Student: The target is a blue (type 1) copper domain-containing protein from Actinomycetota: MQRSTKVTLAAVLFSSVLAACGGSSASESVVIPDTVGLEVHAVSGLKFDASSYTATAGDIEVAYVNEDSIRHTLVVVEGDTKVGSFELKVNKSGDVDLGTINLPAGNYVLLCTVPGHQNMKADLTVK

The starting design is a 90-residue minibinder: SVEAMIARLSQRQRFALLDKFANIVEKGAEDPVERRRLMRMIRRIRRRGPTAESLAELVSRMAEVFEWPEKQAEAVVANAIEQIREEERQ

Predicted complex (target, then binder):
């Protein structure tokens, strides 16, 4: 069963160990649930934050985080075929979308499907 | 702006940018009527020699077809220009 849950990123929360006064409000990392098995960030330049990813076969909870200022999508492809109806969408900076996809072990591709973003892809190895 | 970004390109780079736009249209335009209209515009621009104005107008038509807000159109153009510059360094 493939579902997504949109989580609007309220703020990037980072734990800061700096004692200095006068820093910006502590920017903290988005806290990604421990159940997430694949975390992908869309970044400026129409790309993901890595060229390759790994995940464990089975039900994979995916977090998609937008560090860019424009909309992006995330789908999974095996060969020339999109896997199921799985799609995550982020629209503005800081957006997070969550969803679950069941993948057997194999080699896949992560893609953004926004027209004009066709080179935005990465390898996904599922073991 | 899109036109300003393109105005900084050489003529050779403008032809390369037009080729990048052709690829985007071929792969991204689902409606064959819209795809053919955009490709005719591309062929006309290629034949006459691309200018910053003609390429910016093409981007505007592509943005209508692909539903790109201004920032998204700018990102697509900037990325295509970076690809061209990367290719020139190889």
């Amino acid at each position: 069963m493939q579902r997504s849950t949109k989580v609007t990123l309220a703020a990037v929360l980072f734990s800061s160990v700096l004692a200095a006064c006068g820093g910006s409000s502590a920017s903290e990392s988005v806290v990604i649930p421990d159940t997430v098995g694949l975390e992908v960030h869309a970044v400026s330049g129409l790309k993901f934050d890595a060229s390759s990813y790994t995940a464990t076969a089975g039900d994979i909870e995916v977090a998609y985080v937008n560090e860019d200022s424009i909309r992006h999508t995330l789908v999974v492809v095996e060969g020339d075929t999109k896997v199921g109806s799985f799609e995550l969408k982020v629209n503005k900076s800081g957006d997070v979308d969550l969803g679950t996809i069941n993948l057997p072990a194999g080699n896949y591709v992560l893609l953004c499907t926004v027209p004009g973003h066709q080179n935005m892809k990465a390898d996904l190895t599922v073991k | 702006s899109v036109e300003a970004m393109i105005a900084r390109l050489s003529q050779r780079q403008r032809f390369a940018l037009l080729d990048k736009f052709a690829n985007i249209v071929e792969k991204g335009a689902e409606d064959p009527v819209e795809r053919r209209r955009l490709m005719r515009m591309i062929r006309r621009i290629r034949r006459r020699g691309p200018t910053a104005e003609s390429l910016a107008e093409l981007v505007s038509r592509m943005a209508e077809v692909f539903e790109w807000p201004e920032k998204q159109a700018e990102a697509v153009v900037a990325n295509a220009i970076e690809q061209i510059r990367e290719e020139e360094r190889q």

Where do they meet?

Tutor: On the target's loops. The binder's Phe66 and Trp68 rest against target Pro115, and its Ile24 and Val76 against Gly116. Along binder helix 5, Gln72 reaches target Ile70, Arg71 and His117, while Asn79 meets Gly45 and Leu46. All structures and outcomes here are predictions, untested by experiment.

Student: Would the binder bind better or worse after F66V?

Tutor: Far worse, by prediction. Phe66, in binder helix 4, lies against target Pro115, and with valine no reliable bound arrangement emerges. Aromatic rings stack well on proline, and valine is probably too short to substitute.

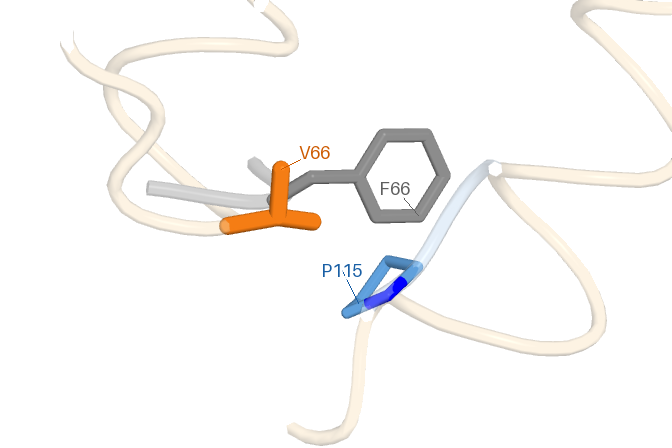
F66V beside target Pro115, with the old side chain gray, the new one orange and the target blue. The close-ups each come from a single predicted structure, whose polar contacts are dashed; some don't hold up in repeat predictions, and the text doesn't count them.

Student: Could I24Q+W68F weaken the interaction?

Tutor: Yes, it is predicted to weaken it greatly, leaving no trustworthy pose. Glutamine puts a polar group where binder helix 2 meets target Gly116. Phenylalanine lacks the ring NH with which Trp68, in a binder loop, can hydrogen-bond to Pro115's backbone. Either change could be responsible.

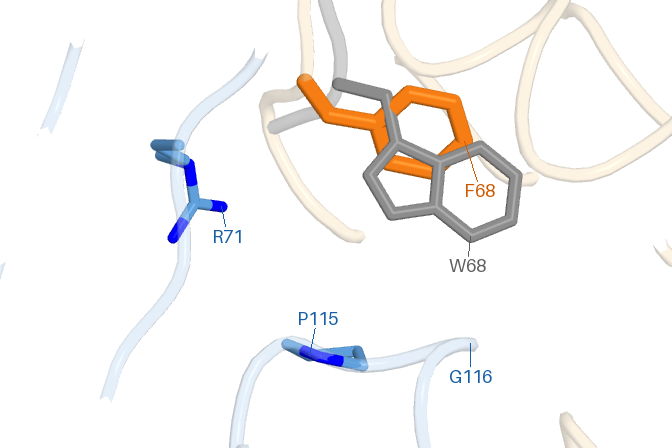
W68F laid onto the earlier pose, with target Arg71, Pro115 and Gly116.

Student: Is A75G beneficial, detrimental or neutral?

Tutor: Strongly detrimental in the model, with no dependable placement. Ala75, in binder helix 5, only grazes target Leu46 and Ile70, so contacts explain little. Flexible glycine may destabilize the helix.

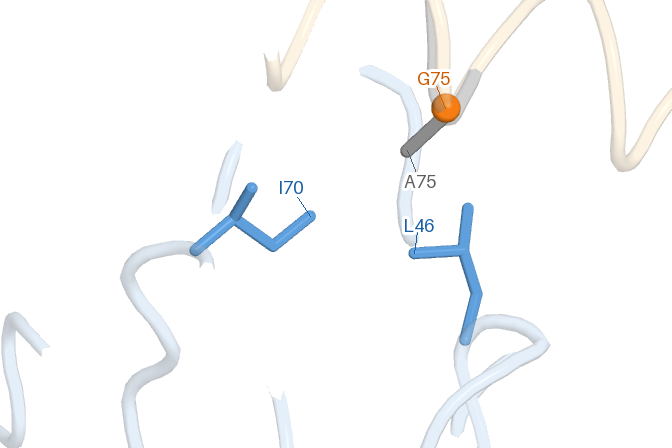
A75G laid onto the earlier pose, with target Leu46 and Ile70.

Student: Does I24Q+N79I lose or gain affinity?

Tutor: It loses a great deal of predicted affinity, and its pose is uncertain. Binder Asn79 hydrogen-bonds to target Gly45's backbone, which isoleucine's side chain cannot do. But I24Q is present again, so the blame cannot be divided.

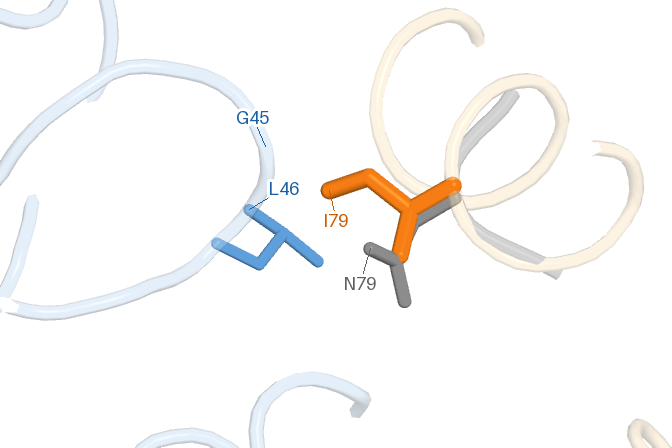
N79I laid onto the earlier pose, with target Gly45 and Leu46.

Student: Would binding be better or worse after A80N?

Tutor: Far better, as computed. Ala80, in binder helix 5, has no lasting target contact, whereas the longer, polar asparagine hydrogen-bonds to target Gln118. Binder Ile24 also gains contact with Gln118, and Asn79 a hydrogen bond to target Asn119. Amides both donate and accept hydrogen bonds, which likely suits this amide-bearing stretch. This becomes the working design.

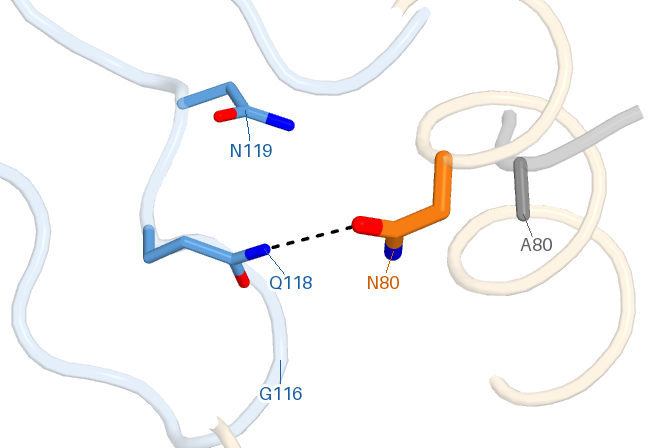
A80N with target Gly116, Gln118 and Asn119.

Student: Could A56D+Q72E weaken the interaction?

Tutor: Unlikely; it is expected to strengthen it. Binder Gln72 hydrogen-bonds to target Arg71. Glutamate forms a salt bridge there instead, keeping the Ile70 contact and His117 hydrogen bond. Position 56, in binder helix 4, makes no steady contact either way, so charge pairing is the likelier cause, though it is not isolated. Both changes join the working design.

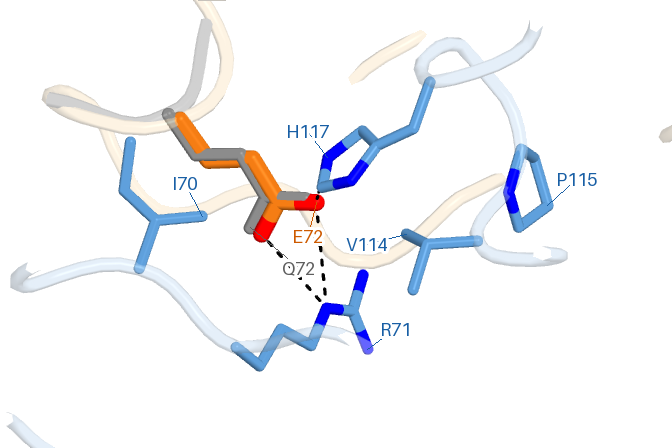
Q72E with target Ile70, Arg71 and His117.

Student: Which label fits K71M+E72I: beneficial, detrimental or neutral?

Tutor: Severely detrimental, the prediction says, with no convincing complex. Binder Lys71, in helix 5, merely brushes target Ser69 and Ile70. I suspect Ile72 more, since it can form neither Glu72's salt bridge nor its hydrogen bond.

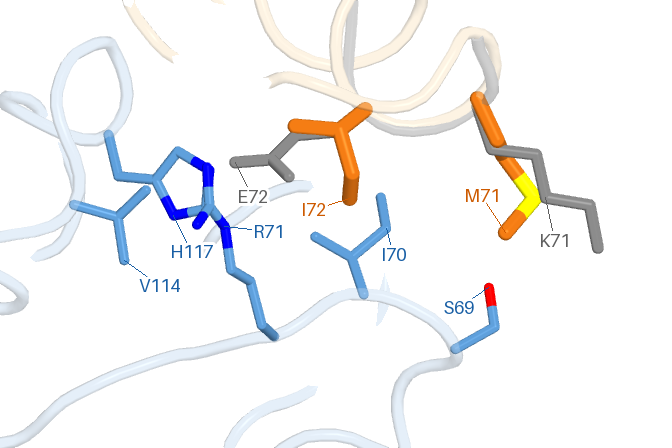
K71M+E72I laid onto the earlier pose, with target Ser69, Ile70, Arg71 and His117.

Student: Does I24V lose or gain affinity against the working design?

Tutor: Neither; predicted affinity stays about level. The smaller valine still meets target Gly116 but no longer Gln118, suggesting that second contact is dispensable. The working design keeps Ile24.

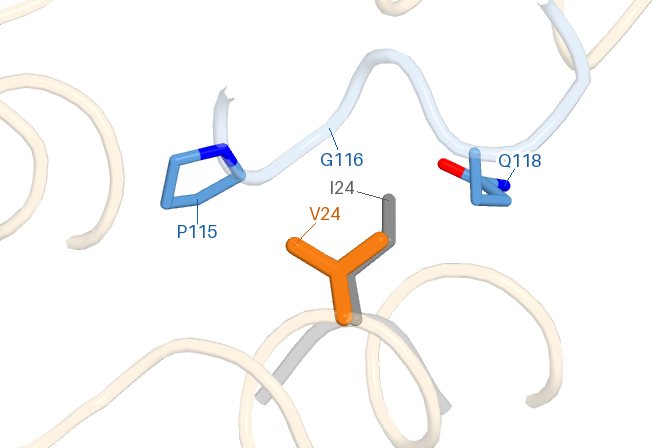
I24V with target Pro115, Gly116 and Gln118.

Student: Would the binder bind better or worse after Q83I?

Tutor: Worse, according to the model. Either residue, on binder helix 5, lies against target Asn119. However, binder Asn79 and Asn80 lose their hydrogen bonds to Asn119 and Gln118, and binder Ile24 parts from Gln118. A branched, nonpolar neighbor may disturb that polar network.

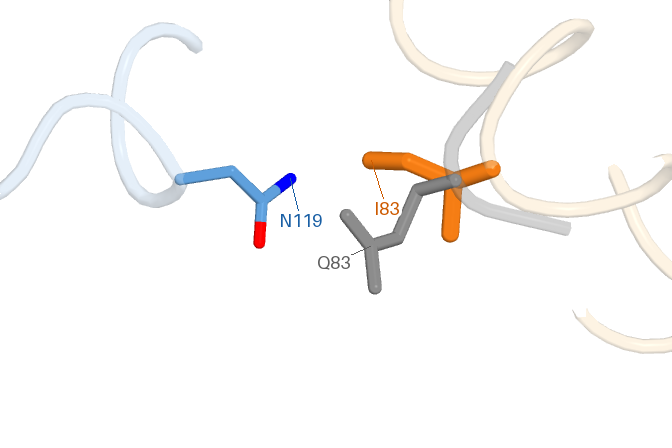
Q83I with target Asn119.

Student: Could G28M+W68D weaken the interaction?

Tutor: Yes, the predicted weakening is large. Met28, in binder helix 2, presses on target Pro115, which glycine hardly reaches, but Asp68 loses tryptophan's hold on that proline. Backbone hydrogen bonds from binder Phe66 and Glu67 to target Arg71 also vanish. The new packing, including Phe66 against target Val114, apparently cannot compensate.

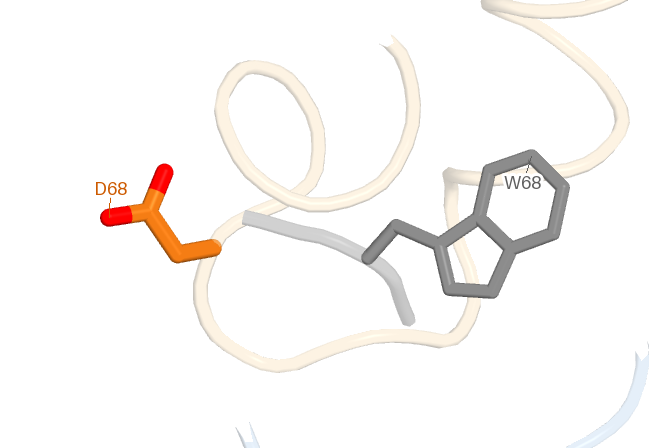
W68D, with the old binder laid onto the new pose.

Student: Choose one label for A4S+A52S: beneficial, detrimental or neutral.

Tutor: Neutral, as modelled. These positions, in binder helices 1 and 4, have no persistent target contact as alanine or serine. Neither change is kept.

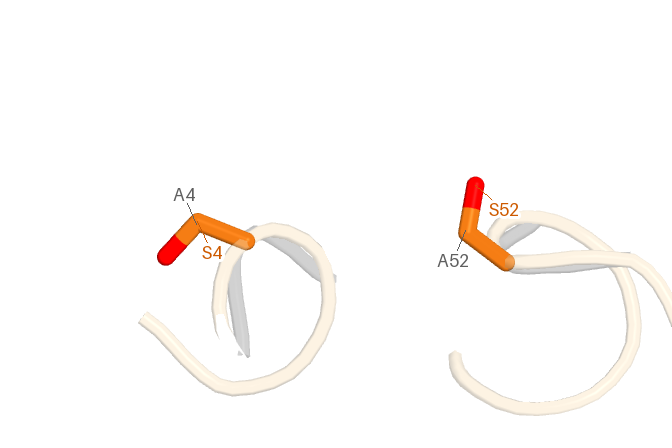
A4S+A52S, with no target residue close enough to draw.

Student: Does E67Q+W68V gain affinity or lose it?

Tutor: It is predicted to lose heavily. In the binder loop, Val68 gives up target Pro115 and only skims Arg71. Binder residues 66 and 67 lose their backbone bonds to Arg71, and Glu72 its bond to target His117. Tryptophan's bulk may brace this region, though E67Q could contribute.

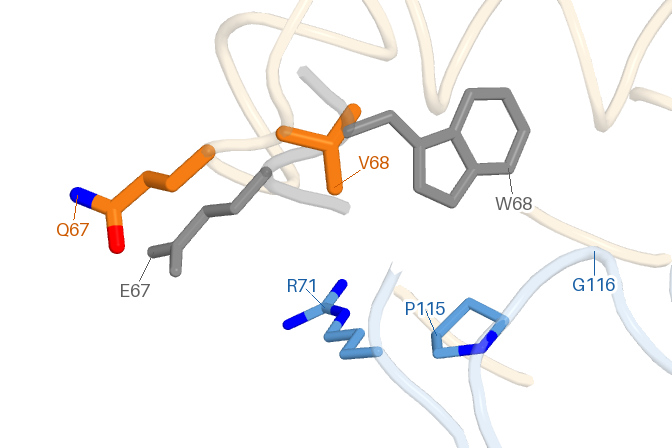
E67Q+W68V with target Arg71, Pro115 and Gly116.

Student: Would the binder fare better or worse with K71H+V76L?

Tutor: Much worse, the model suggests. Binder His71, like lysine, scarcely reaches the target, and Leu76, in helix 5, still meets target Gly116. Yet binder Glu67 and Glu72 lose their hydrogen bonds to target Arg71 and His117. Perhaps the larger leucine pushes the surfaces apart, but neither change appears alone.

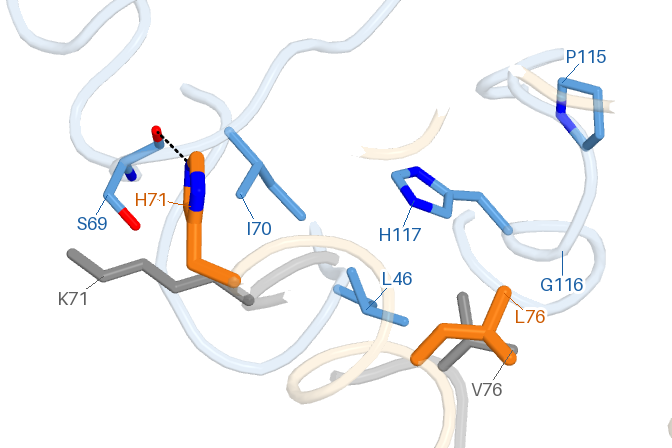
K71H+V76L with target Ser69, Ile70, Gly116 and His117.

Student: Could W68V+K71Y weaken binding?

Tutor: Yes, a steep drop is expected. Binder Tyr71 gains packing against target Ile70, but Val68 again abandons Pro115, and both backbone bonds to target Arg71 go. An aromatic ring elsewhere seems no replacement for tryptophan.

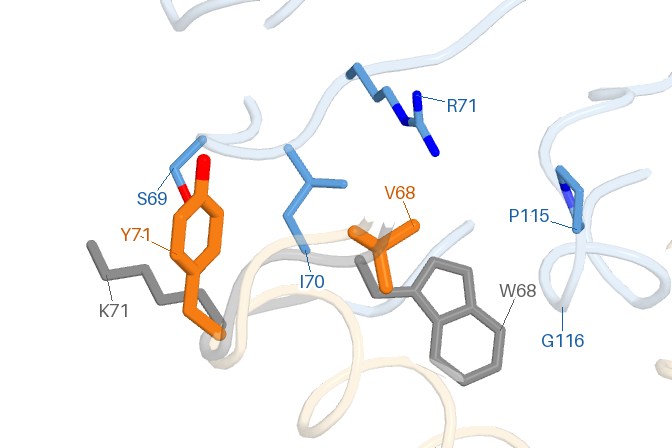
W68V+K71Y with target Ile70, Arg71 and Pro115.

Student: Is I24Q+V76T beneficial, detrimental or neutral?

Tutor: Highly detrimental, by prediction. Binder Gln24 adds a hydrogen bond to target Gly116's backbone, but Thr76 loses valine's packing there. Binder Glu72 and Asn79 lose their bonds to target His117 and Asn119, and binder Ala75 leaves Leu46. Threonine is nearly valine's shape, so added polarity at one or both positions is a plausible cause.

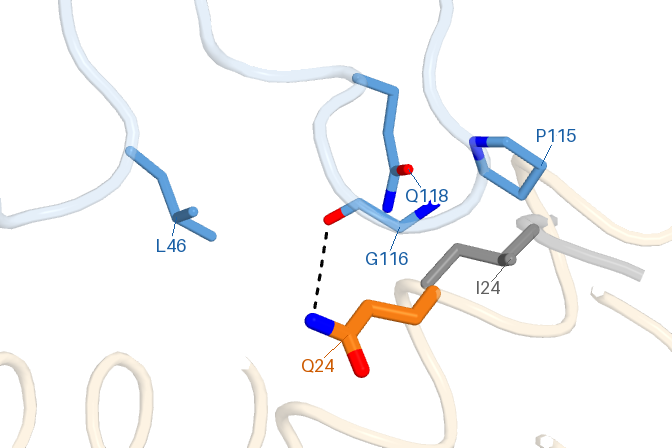
I24Q with target Pro115, Gly116 and Gln118.

Student: Does E72K lose or gain affinity?

Tutor: Computed affinity falls sharply, and no credible pose remains. Lysine replaces the binder's salt-bridging glutamate with a positive charge, which probably repels target Arg71.

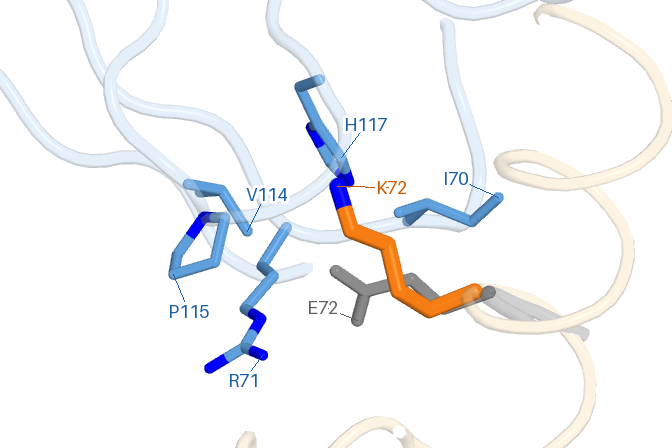
E72K laid onto the earlier pose, with target Ile70, Arg71 and His117.

Student: Would binding be better or worse after I24L+V76S?

Tutor: Far worse in the prediction, with no settled placement. Binder Ile24 and Val76 both cover target Gly116. Leucine branches differently, and serine is smaller and polar, so either might spoil the close fit that glycine allows.

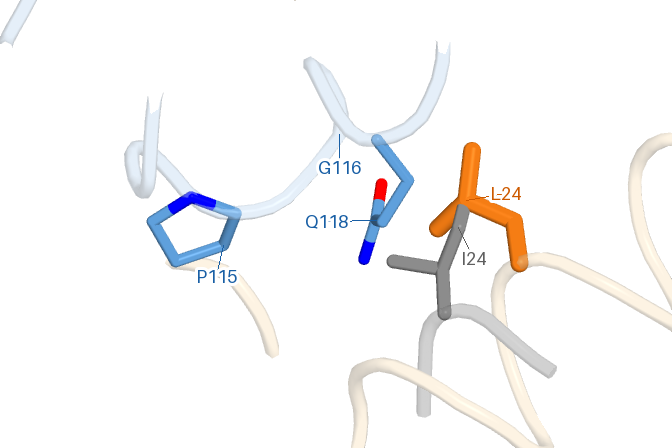
I24L with target Pro115, Gly116 and Gln118.

Student: Which design is best overall?

Tutor: The one carrying A56D+Q72E+A80N, predicted to bind far better than the start: SVEAMIARLSQRQRFALLDKFANIVEKGAEDPVERRRLMRMIRRIRRRGPTAESLDELVSRMAEVFEWPEKEAEAVVANNIEQIREEERQ

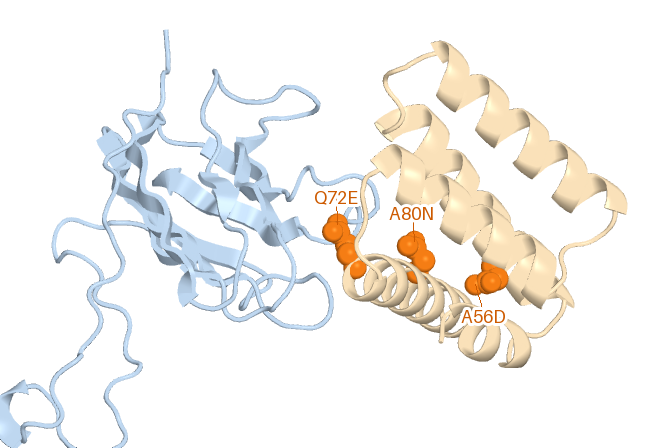
The final complex, with the target pale blue, the binder pale orange and the side chains of A56D+Q72E+A80N as orange spheres.

Student: What does this target want from a binder?

Tutor: The predictions favor a nonpolar center with polar partners on either side. At the center, the binder's aromatic Phe66 and Trp68 cover target Pro115, while Val76 and isoleucine or valine at 24 cover Gly116. On one side, binder Glu72 pairs with target Arg71 and His117. On the other, the binder amides Asn79, Asn80 and Gln83 meet target Gln118 and Asn119.

They disfavor valine at binder position 66, lysine at 72, glycine at 75 and isoleucine at 83. Replacing Trp68, making 24 or 76 polar, or enlarging 76 also looks risky, though that evidence comes only from paired changes.